The target is a TrkA family potassium uptake protein from the Terrabacteria group.

Target sequence: MSQSLYILVVGCGRLGAALANRLSQLGHSVVVVDINEAAFRALSSDFGGFQQVGDAAELSVLRQADIHRADALLAVTGEDTLNLMVAQVARMVFQVSYRYRLADSLWIFVAR

Its binding site is a largely helical surface bordered by loops. The binder is an 83-residue minibinder with three helices.

Starting sequence: MKDLDNYPYDDSEDGGKGIGAEIKKTKNKELKKLFIKEFKLFNKYMILKKSGKSSEEELQKYENKLFEIYEKLFDLHKKIRKQ

Backbone model:
Amino acid sequence: MSQSLYILVVGCGRLGAALANRLSQLGHSVVVVDINEAAFRALSSDFGGFQQVGDAAELSVLRQADIHRADALLAVTGEDTLNLMVAQVARMVFQVSYRYRLADSLWIFVAR
Amino acid sequence: MKDLDNYPYDDSEDGGKGIGAEIKKTKNKELKKLFIKEFKLFNKYMILKKSGKSSEEELQKYENKLFEIYEKLFDLHKKIRKQ
Repeated sequence: MSQSLYILVVGCGRLGAALANRLSQLGHSVVVVDINEAAFRALSSDFGGFQQVGDAAELSVLRQADIHRADALLAVTGEDTLNLMVAQVARMVFQVSYRYRLADSLWIFVAR
Repeated sequence: MKDLDNYPYDDSEDGGKGIGAEIKKTKNKELKKLFIKEFKLFNKYMILKKSGKSSEEELQKYENKLFEIYEKLFDLHKKIRKQ
């Protein structure tokens, strides 16, 4: 049985949708977050993950996406400052939540 | 800004890029100041946490300060976005 990761994709523009589609096809559990529900139209029809409408600048939105359980987070919103905020919050939430996590590390990717 | 390169907890995962590098690209001065403050405080927190010598109460103080910074970042970002 291959490993299935829990992956949070923040931003569902061109890059976010492409990454989410590929990761879902590989058998990973994917949650995609975007403030604009219409952005999810870029996901393929066979996308097997979850879509969450919300402003990723808000900690509550990230917590609703179960960021504390994520094995990887991709901050690819097209807003450089939002990507950085999400990355800083994600790494801190991981450090606080280690008592509740099974995984040893969180992988963070920030779009350039 | 060049002192950001000397911090051990930069979370550089792809090709040597890290949070410090992204902070340097930030144009808004108020956001940048908060990003730098978080970056320095997070690194101090991680050094203390990994040492194993700090009490849980001391670590909690750092965590509280970091979450205060995130609240300020969220508020400032929303203010800028409305413009």

The target's Leu59, Leu84, Met85, Val89 and Met92 form a hydrophobic patch beside its polar Gln88, with acidic Asp55 and Glu58 and basic Arg91 and Arg99 around it. Below, residues belong to the binder unless assigned to the target. Every structure and binding outcome here is computed rather than measured.

## Mutant 1

The prediction is that Lys17→Ile and Thr26→Ile weaken binding relative to the starting design, our first baseline. Both sit in loops. Ile17 gains packing against target Arg101, while Ile26 only grazes target Leu84. Ile19 and Phe67 lose hydrophobic contacts, which may outweigh that gain.

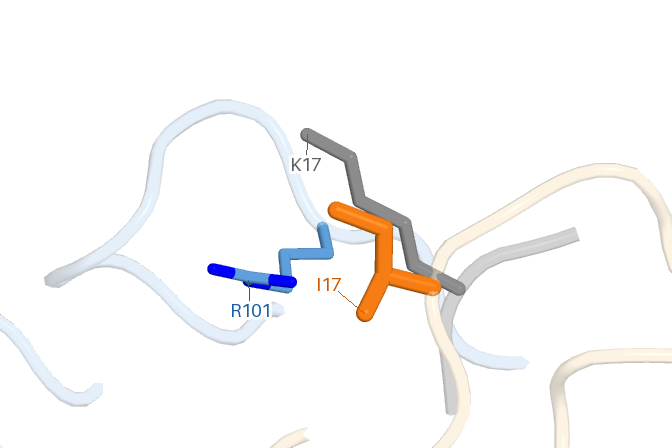
Lys17→Ile near target Arg101, with the old side chain in gray, the new in orange and target residues in blue. Dashes in these pictures mark polar contacts in a single prediction; a bond that most other predictions lack is treated as absent in the text.

## Mutant 2

Due to Asp14→Gln, Glu38→Gly and Leu73→Ile, the predicted interaction is severely undermined, and no reliable pose emerges. Positions 14 and 73 offer little contact in the baseline, but Glu38 in helix 2 hydrogen-bonds to target Gln88 and pairs with target Arg91. Glycine has no side chain for either role and may also loosen the helix.

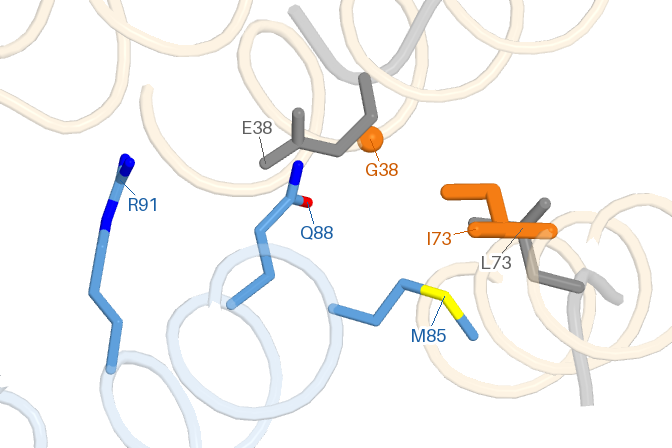
Glu38→Gly and Leu73→Ile with target Met85, Gln88 and Arg91.

## Mutant 3

The mutant carrying Glu13→Ile, Asp14→Glu, Lys17→Phe and Phe35→Tyr is expected to bind far less strongly than the baseline, and its placement is uncertain. Originally, loop residue Glu13 touches target Trp107, and Phe35 in helix 2 lies against target Thr81, Leu84 and Met85. A hydroxyl may suit that mostly nonpolar spot poorly, though the loop edits could also be responsible.

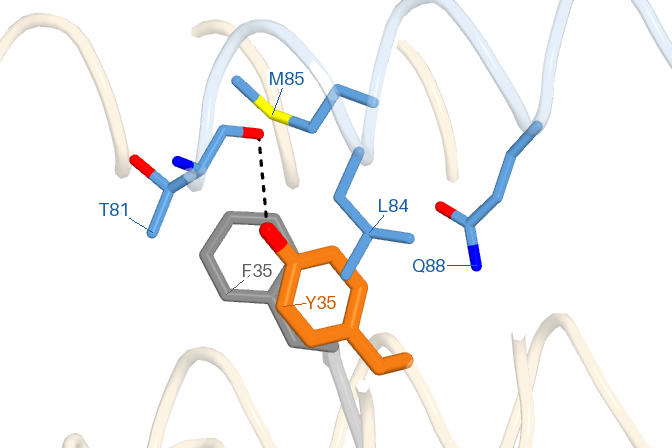
Phe35→Tyr with target Thr81, Leu84, Met85 and Gln88.

## Mutant 4

When Glu13→Asp and Phe42→Leu enter the baseline, predicted binding declines sharply, leaving no trustworthy pose. Phe42 in helix 2 covers target Arg91, Met92 and Gln95. Both edits preserve general character but shorten the side chain, so lost reach is a plausible cause.

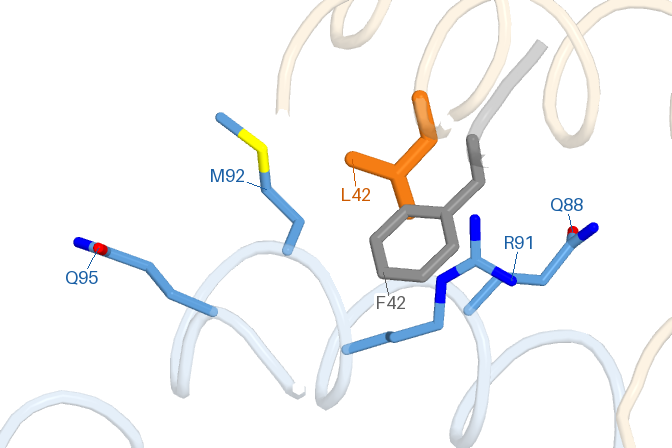
Phe42→Leu with target Arg91, Met92 and Gln95.

## Mutant 5

With Tyr9→Asp, Asp10→Leu, Phe35→Met and Phe67→Leu, the modelled binder holds the target much less firmly. Loop position 9 loses its backbone hydrogen bond to target Arg91, and Met35 misses target Thr81 and Met85. In helix 3, Leu67 gives up target Leu59 and Met92. Removing aromatic rings probably leaves the patch poorly covered.

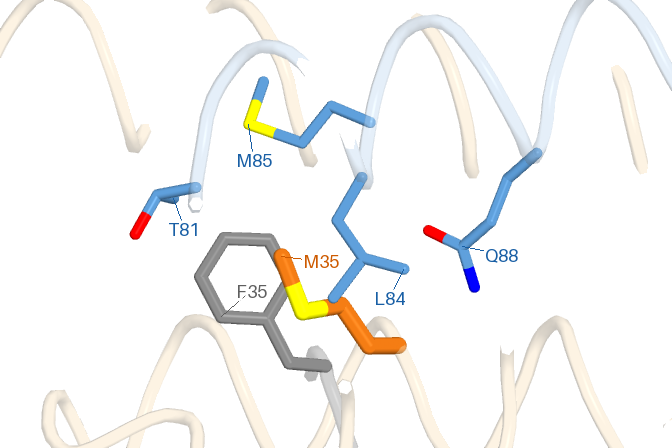
Phe35→Met with target Thr81, Leu84, Met85 and Gln88.

## Mutant 6

The expectation is that Leu31→Gln and Phe35→Ser weaken binding. These helix 2 positions originally pack on target Thr81, with Phe35 extending to target Leu84 and Met85. Their polar replacements merely brush the surface, suggesting that this region prefers nonpolar bulk.

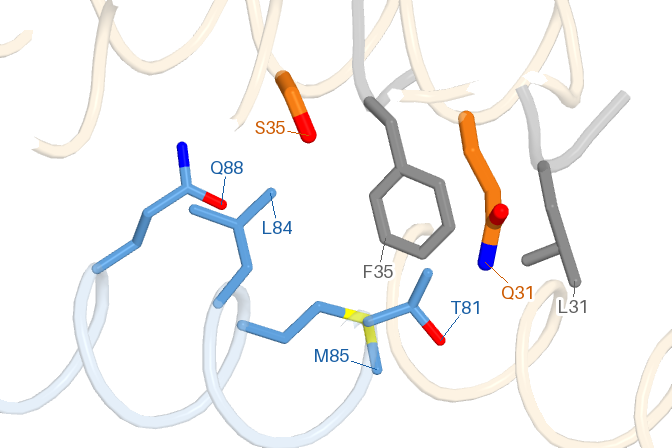
Phe35→Ser and Leu31→Gln with target Thr81, Leu84 and Met85.

## Mutant 7

Due to Asp10→Ser and Glu56→Gln, the computed interaction is reinforced, and this mutant becomes the baseline. Neither new residue keeps a steady contact, and position 56 in helix 3 loses its salt bridge to target Arg99. Tyr9, Tyr45 and Tyr70 gain packing on target Ser97, Gln95 and Leu59, respectively. The edited residues' own contacts do not explain the improvement.

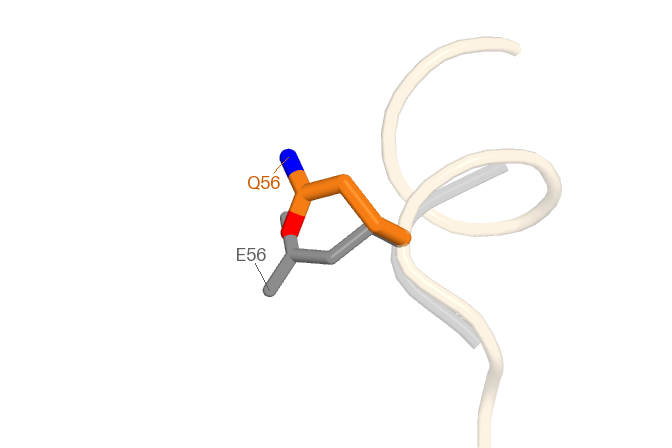
Glu56→Gln, with no target residue near enough to draw.

## Mutant 8

The mutant carrying Asp11→Phe, Phe35→Leu, Phe42→Trp and His77→Leu is predicted to bind far less strongly, and cannot be placed with confidence. In the baseline, loop residue Asp11 pairs with target Arg99, and His77 in helix 3 hydrogen-bonds to target Glu79. Nonpolar side chains can do neither, and resizing both phenylalanines may disturb the central packing too.

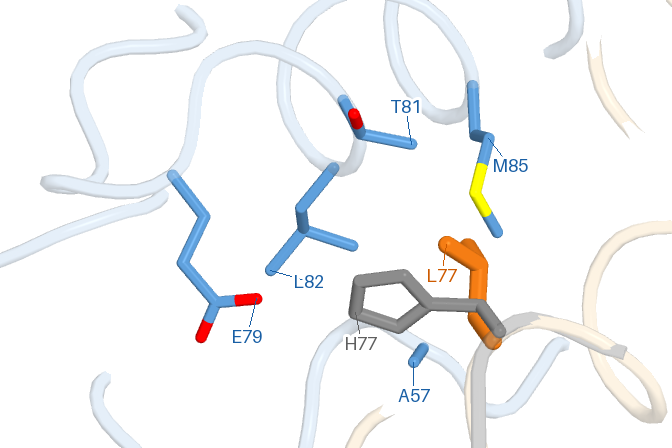
His77→Leu overlaid on the baseline pose, with target Glu79, Thr81 and Met85.

## Mutant 9

When Tyr9→Gln, Leu31→Thr, Phe35→Gln and Tyr70→Val are introduced, modelled binding declines steeply. Gln35 retains target Gln88 but loses target Thr81, Leu84 and Met85. In helix 3, Val70 lacks tyrosine's hydrogen bond to the target's Gln88 backbone and its packing on target Val89. These central losses probably contribute.

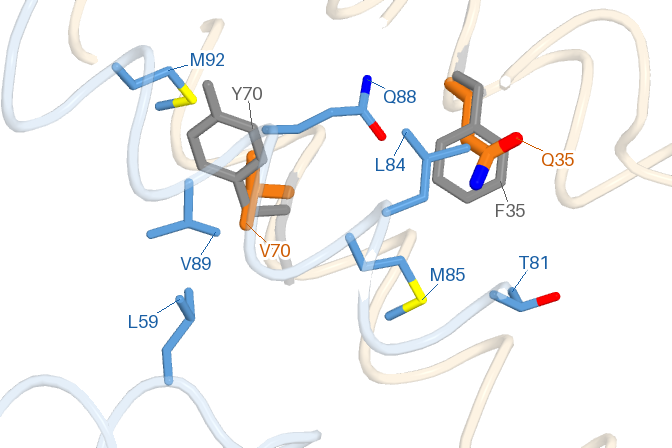
Phe35→Gln and Tyr70→Val with target Leu84, Met85, Gln88, Val89 and Met92.

## Mutant 10

With Lys49→Phe and Phe67→Trp, the binder is predicted to hold the target more firmly, and both edits are kept. Where Phe67 touches only target Met92, Trp67 also reaches target Leu59, Val89 and Val93. Phe49 in helix 2 still packs on target Gln95 but loses the hydrogen bond, while Glu71 gains a salt bridge to target Arg63. The larger indole plausibly fills the patch better, although its effect is not isolated.

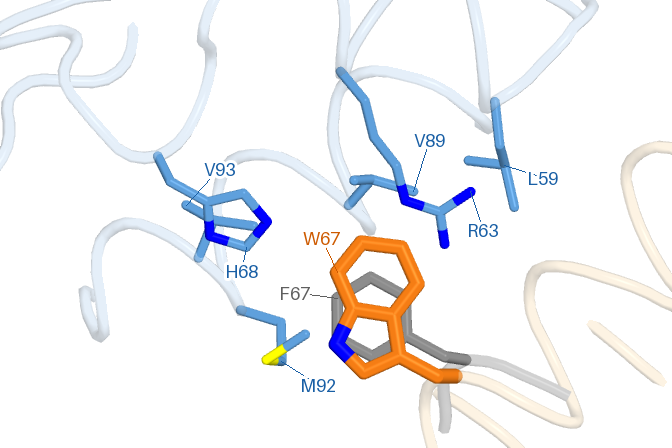
Phe67→Trp with target Leu59, Val89, Met92 and Val93.

## Mutant 11

The prediction is that Phe42→Trp, Trp67→Gln and His77→Ile greatly weaken binding. Trp42 adds contact with target Gln95, but Gln67 scarcely reaches the hydrophobic patch. Ile77 keeps target Met85 while losing target Glu79 and Thr81. The losses along helix 3 seem the likelier cause.

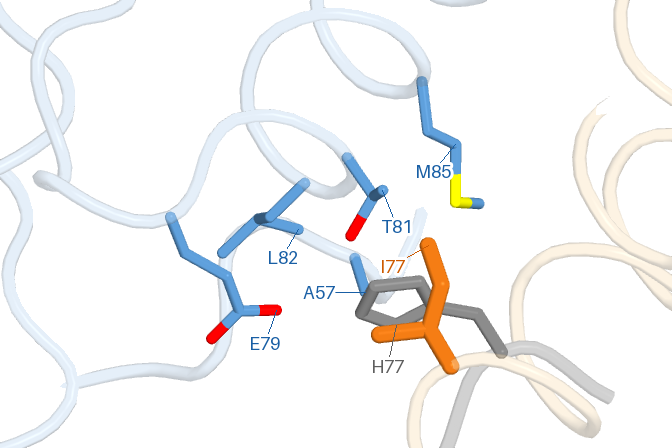
His77→Ile with target Glu79, Thr81 and Met85.

## Mutant 12

Due to Glu22→Val, Phe74→Tyr and Ile80→Val, the modelled interaction is badly undermined. Val22 in helix 1 gains packing, and position 80 stays off the interface. Tyr74 in helix 3 loses target Leu62, the pose shifts, and Phe35 and Tyr70 lose their hydrogen bonds with target Gln88. The added hydroxyl may fit poorly among nonpolar neighbors.

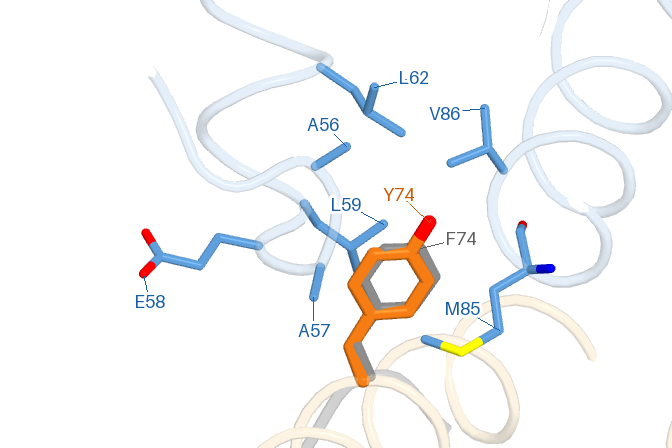
Phe74→Tyr with target Ala57, Leu59, Leu62 and Met85.

## Mutant 13

The mutant carrying Tyr9→Phe, Glu22→Lys and His77→Tyr is expected to bind more strongly, and it becomes the baseline. Tyr77 trades the hydrogen bond to target Glu79 for added packing on target Ala57 and Leu82. Lys22 reaches target Val110 and hydrogen-bonds to the target's Ala111 backbone, while Phe9 makes only glancing contact. Longer reach may help at both 22 and 77, but the pose also shifts.

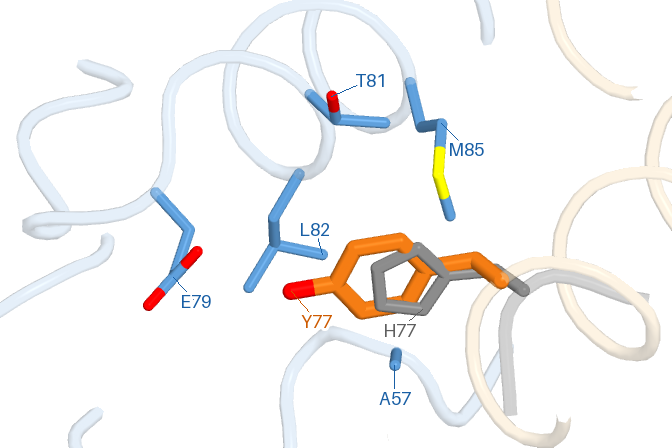
His77→Tyr with target Ala57, Thr81, Leu82 and Met85.

## Mutant 14

When Pro8→Asp, Thr26→Val, Gln56→His and Leu66→Ile are introduced, predicted binding improves, and all four carry forward. His56 preserves a hydrogen bond that Gln56 now makes to target Arg99, and Ile66 in helix 3 stays against target Met92. In the loops, Asp8 loses target Trp107 and Val26 remains marginal. These contacts explain little, though a new hydrogen bond from Tyr45 to target Arg99 may help.

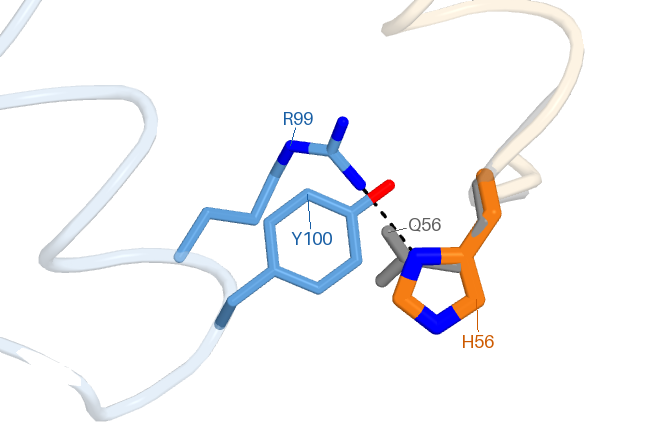
Gln56→His with target Arg99 and Tyr100.

## Mutant 15

With Phe35→Ala, Tyr70→Glu and Arg81→Leu, the modelled binder holds the target less firmly. Ala35 loses the ring's packing, and Glu70 loses the hydrogen bond to the target's Gln88 backbone while bringing charge beside target Val89 and Met92. Leu81, late in helix 3, forfeits the salt bridge to target Asp55. Any of these could contribute.

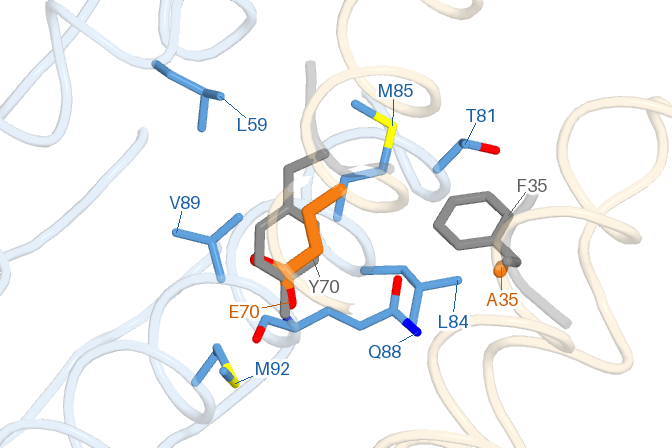
Tyr70→Glu and Phe35→Ala with target Met85, Gln88, Val89 and Met92.

## Mutant 16

The expectation is that Lys22→Ala, Leu31→Asn and Glu38→Asp weaken binding greatly, with no dependable pose to inspect. Alanine cannot supply lysine's hydrogen bond, now to the target's Arg112 backbone. Aspartate keeps the charge of Glu38 but may be too short to engage both target Gln88 and Arg91.

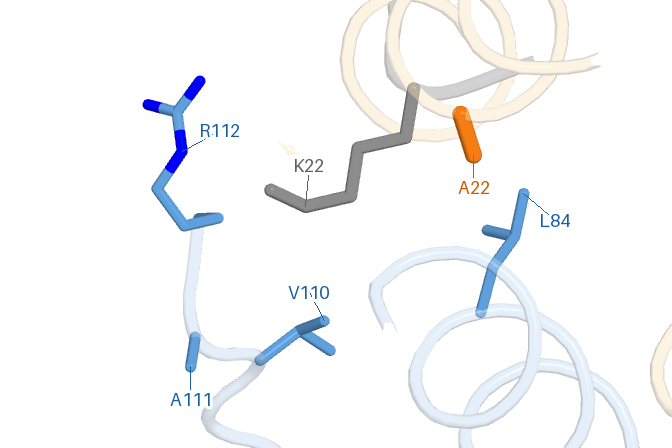
Lys22→Ala overlaid on the baseline pose, with target Leu84, Val110 and Arg112.

## Mutant 17

Due to Glu38→Ile and Phe42→Leu, the computed interaction is severely undermined. Ile38 loses both the hydrogen bond to target Gln88 and the salt bridge to target Arg91, and Leu42 no longer reaches target Gln95. Tyr45 and His56 also release target Arg99. New contacts from Phe39 and Asn43 to target Arg91 apparently do not compensate.

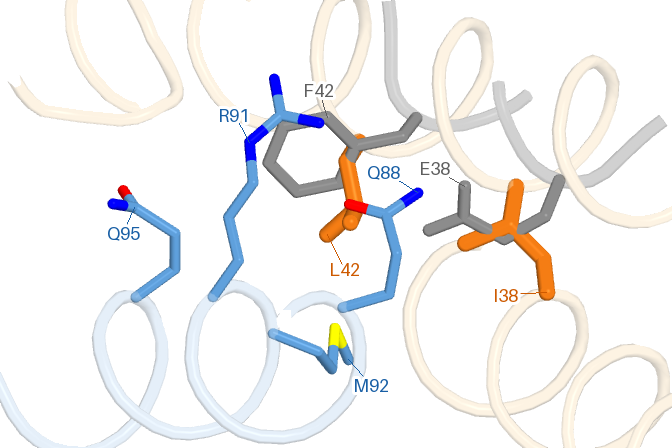
Phe42→Leu and Glu38→Ile with target Gln88, Arg91, Met92 and Gln95.

## What the target wants

The best design is mutant 14, which includes the edits of mutants 7, 10 and 13. It is predicted to bind far better than the start, with a confidently modelled interface.

Final sequence: MKDLDNYDFSDSEDGGKGIGAKIKKVKNKELKKLFIKEFKLFNKYMILFKSGKSSHEELQKYENKIWEIYEKLFDLYKKIRKQ

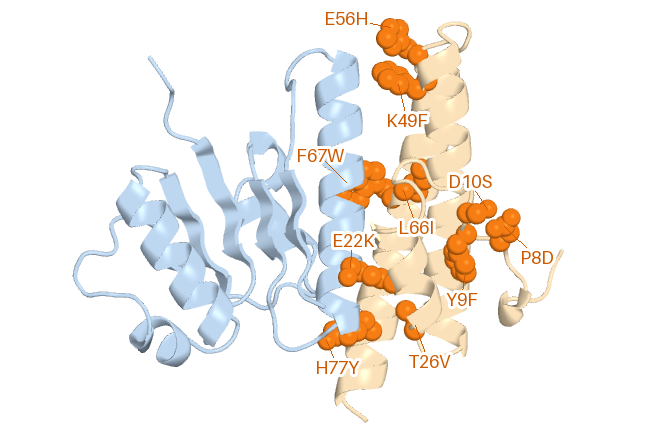
The final complex, with the target pale blue, the binder pale orange and side chains that differ from the start as orange spheres.

The predictions favor aromatic side chains on helices 2 and 3 covering the target's hydrophobic patch: phenylalanine at 35, 42 and 74, tryptophan at 67, and tyrosine at 70 and 77. They also favor polar partners with sufficient reach: Glu38 for target Gln88 and Arg91, Lys22 for the target's C-terminal backbone, and Tyr45 and His56 for target Arg99. Lys78 and Arg81 complement the target's Glu58 and Asp55.

Because every mutant combines edits, preferences at single positions remain inferences. With that caution, the predictions argue against shrinking the central rings, adding hydroxyls at 35 or 74, enlarging Phe42, placing aliphatic residues at 77, and shortening or neutralizing Glu38.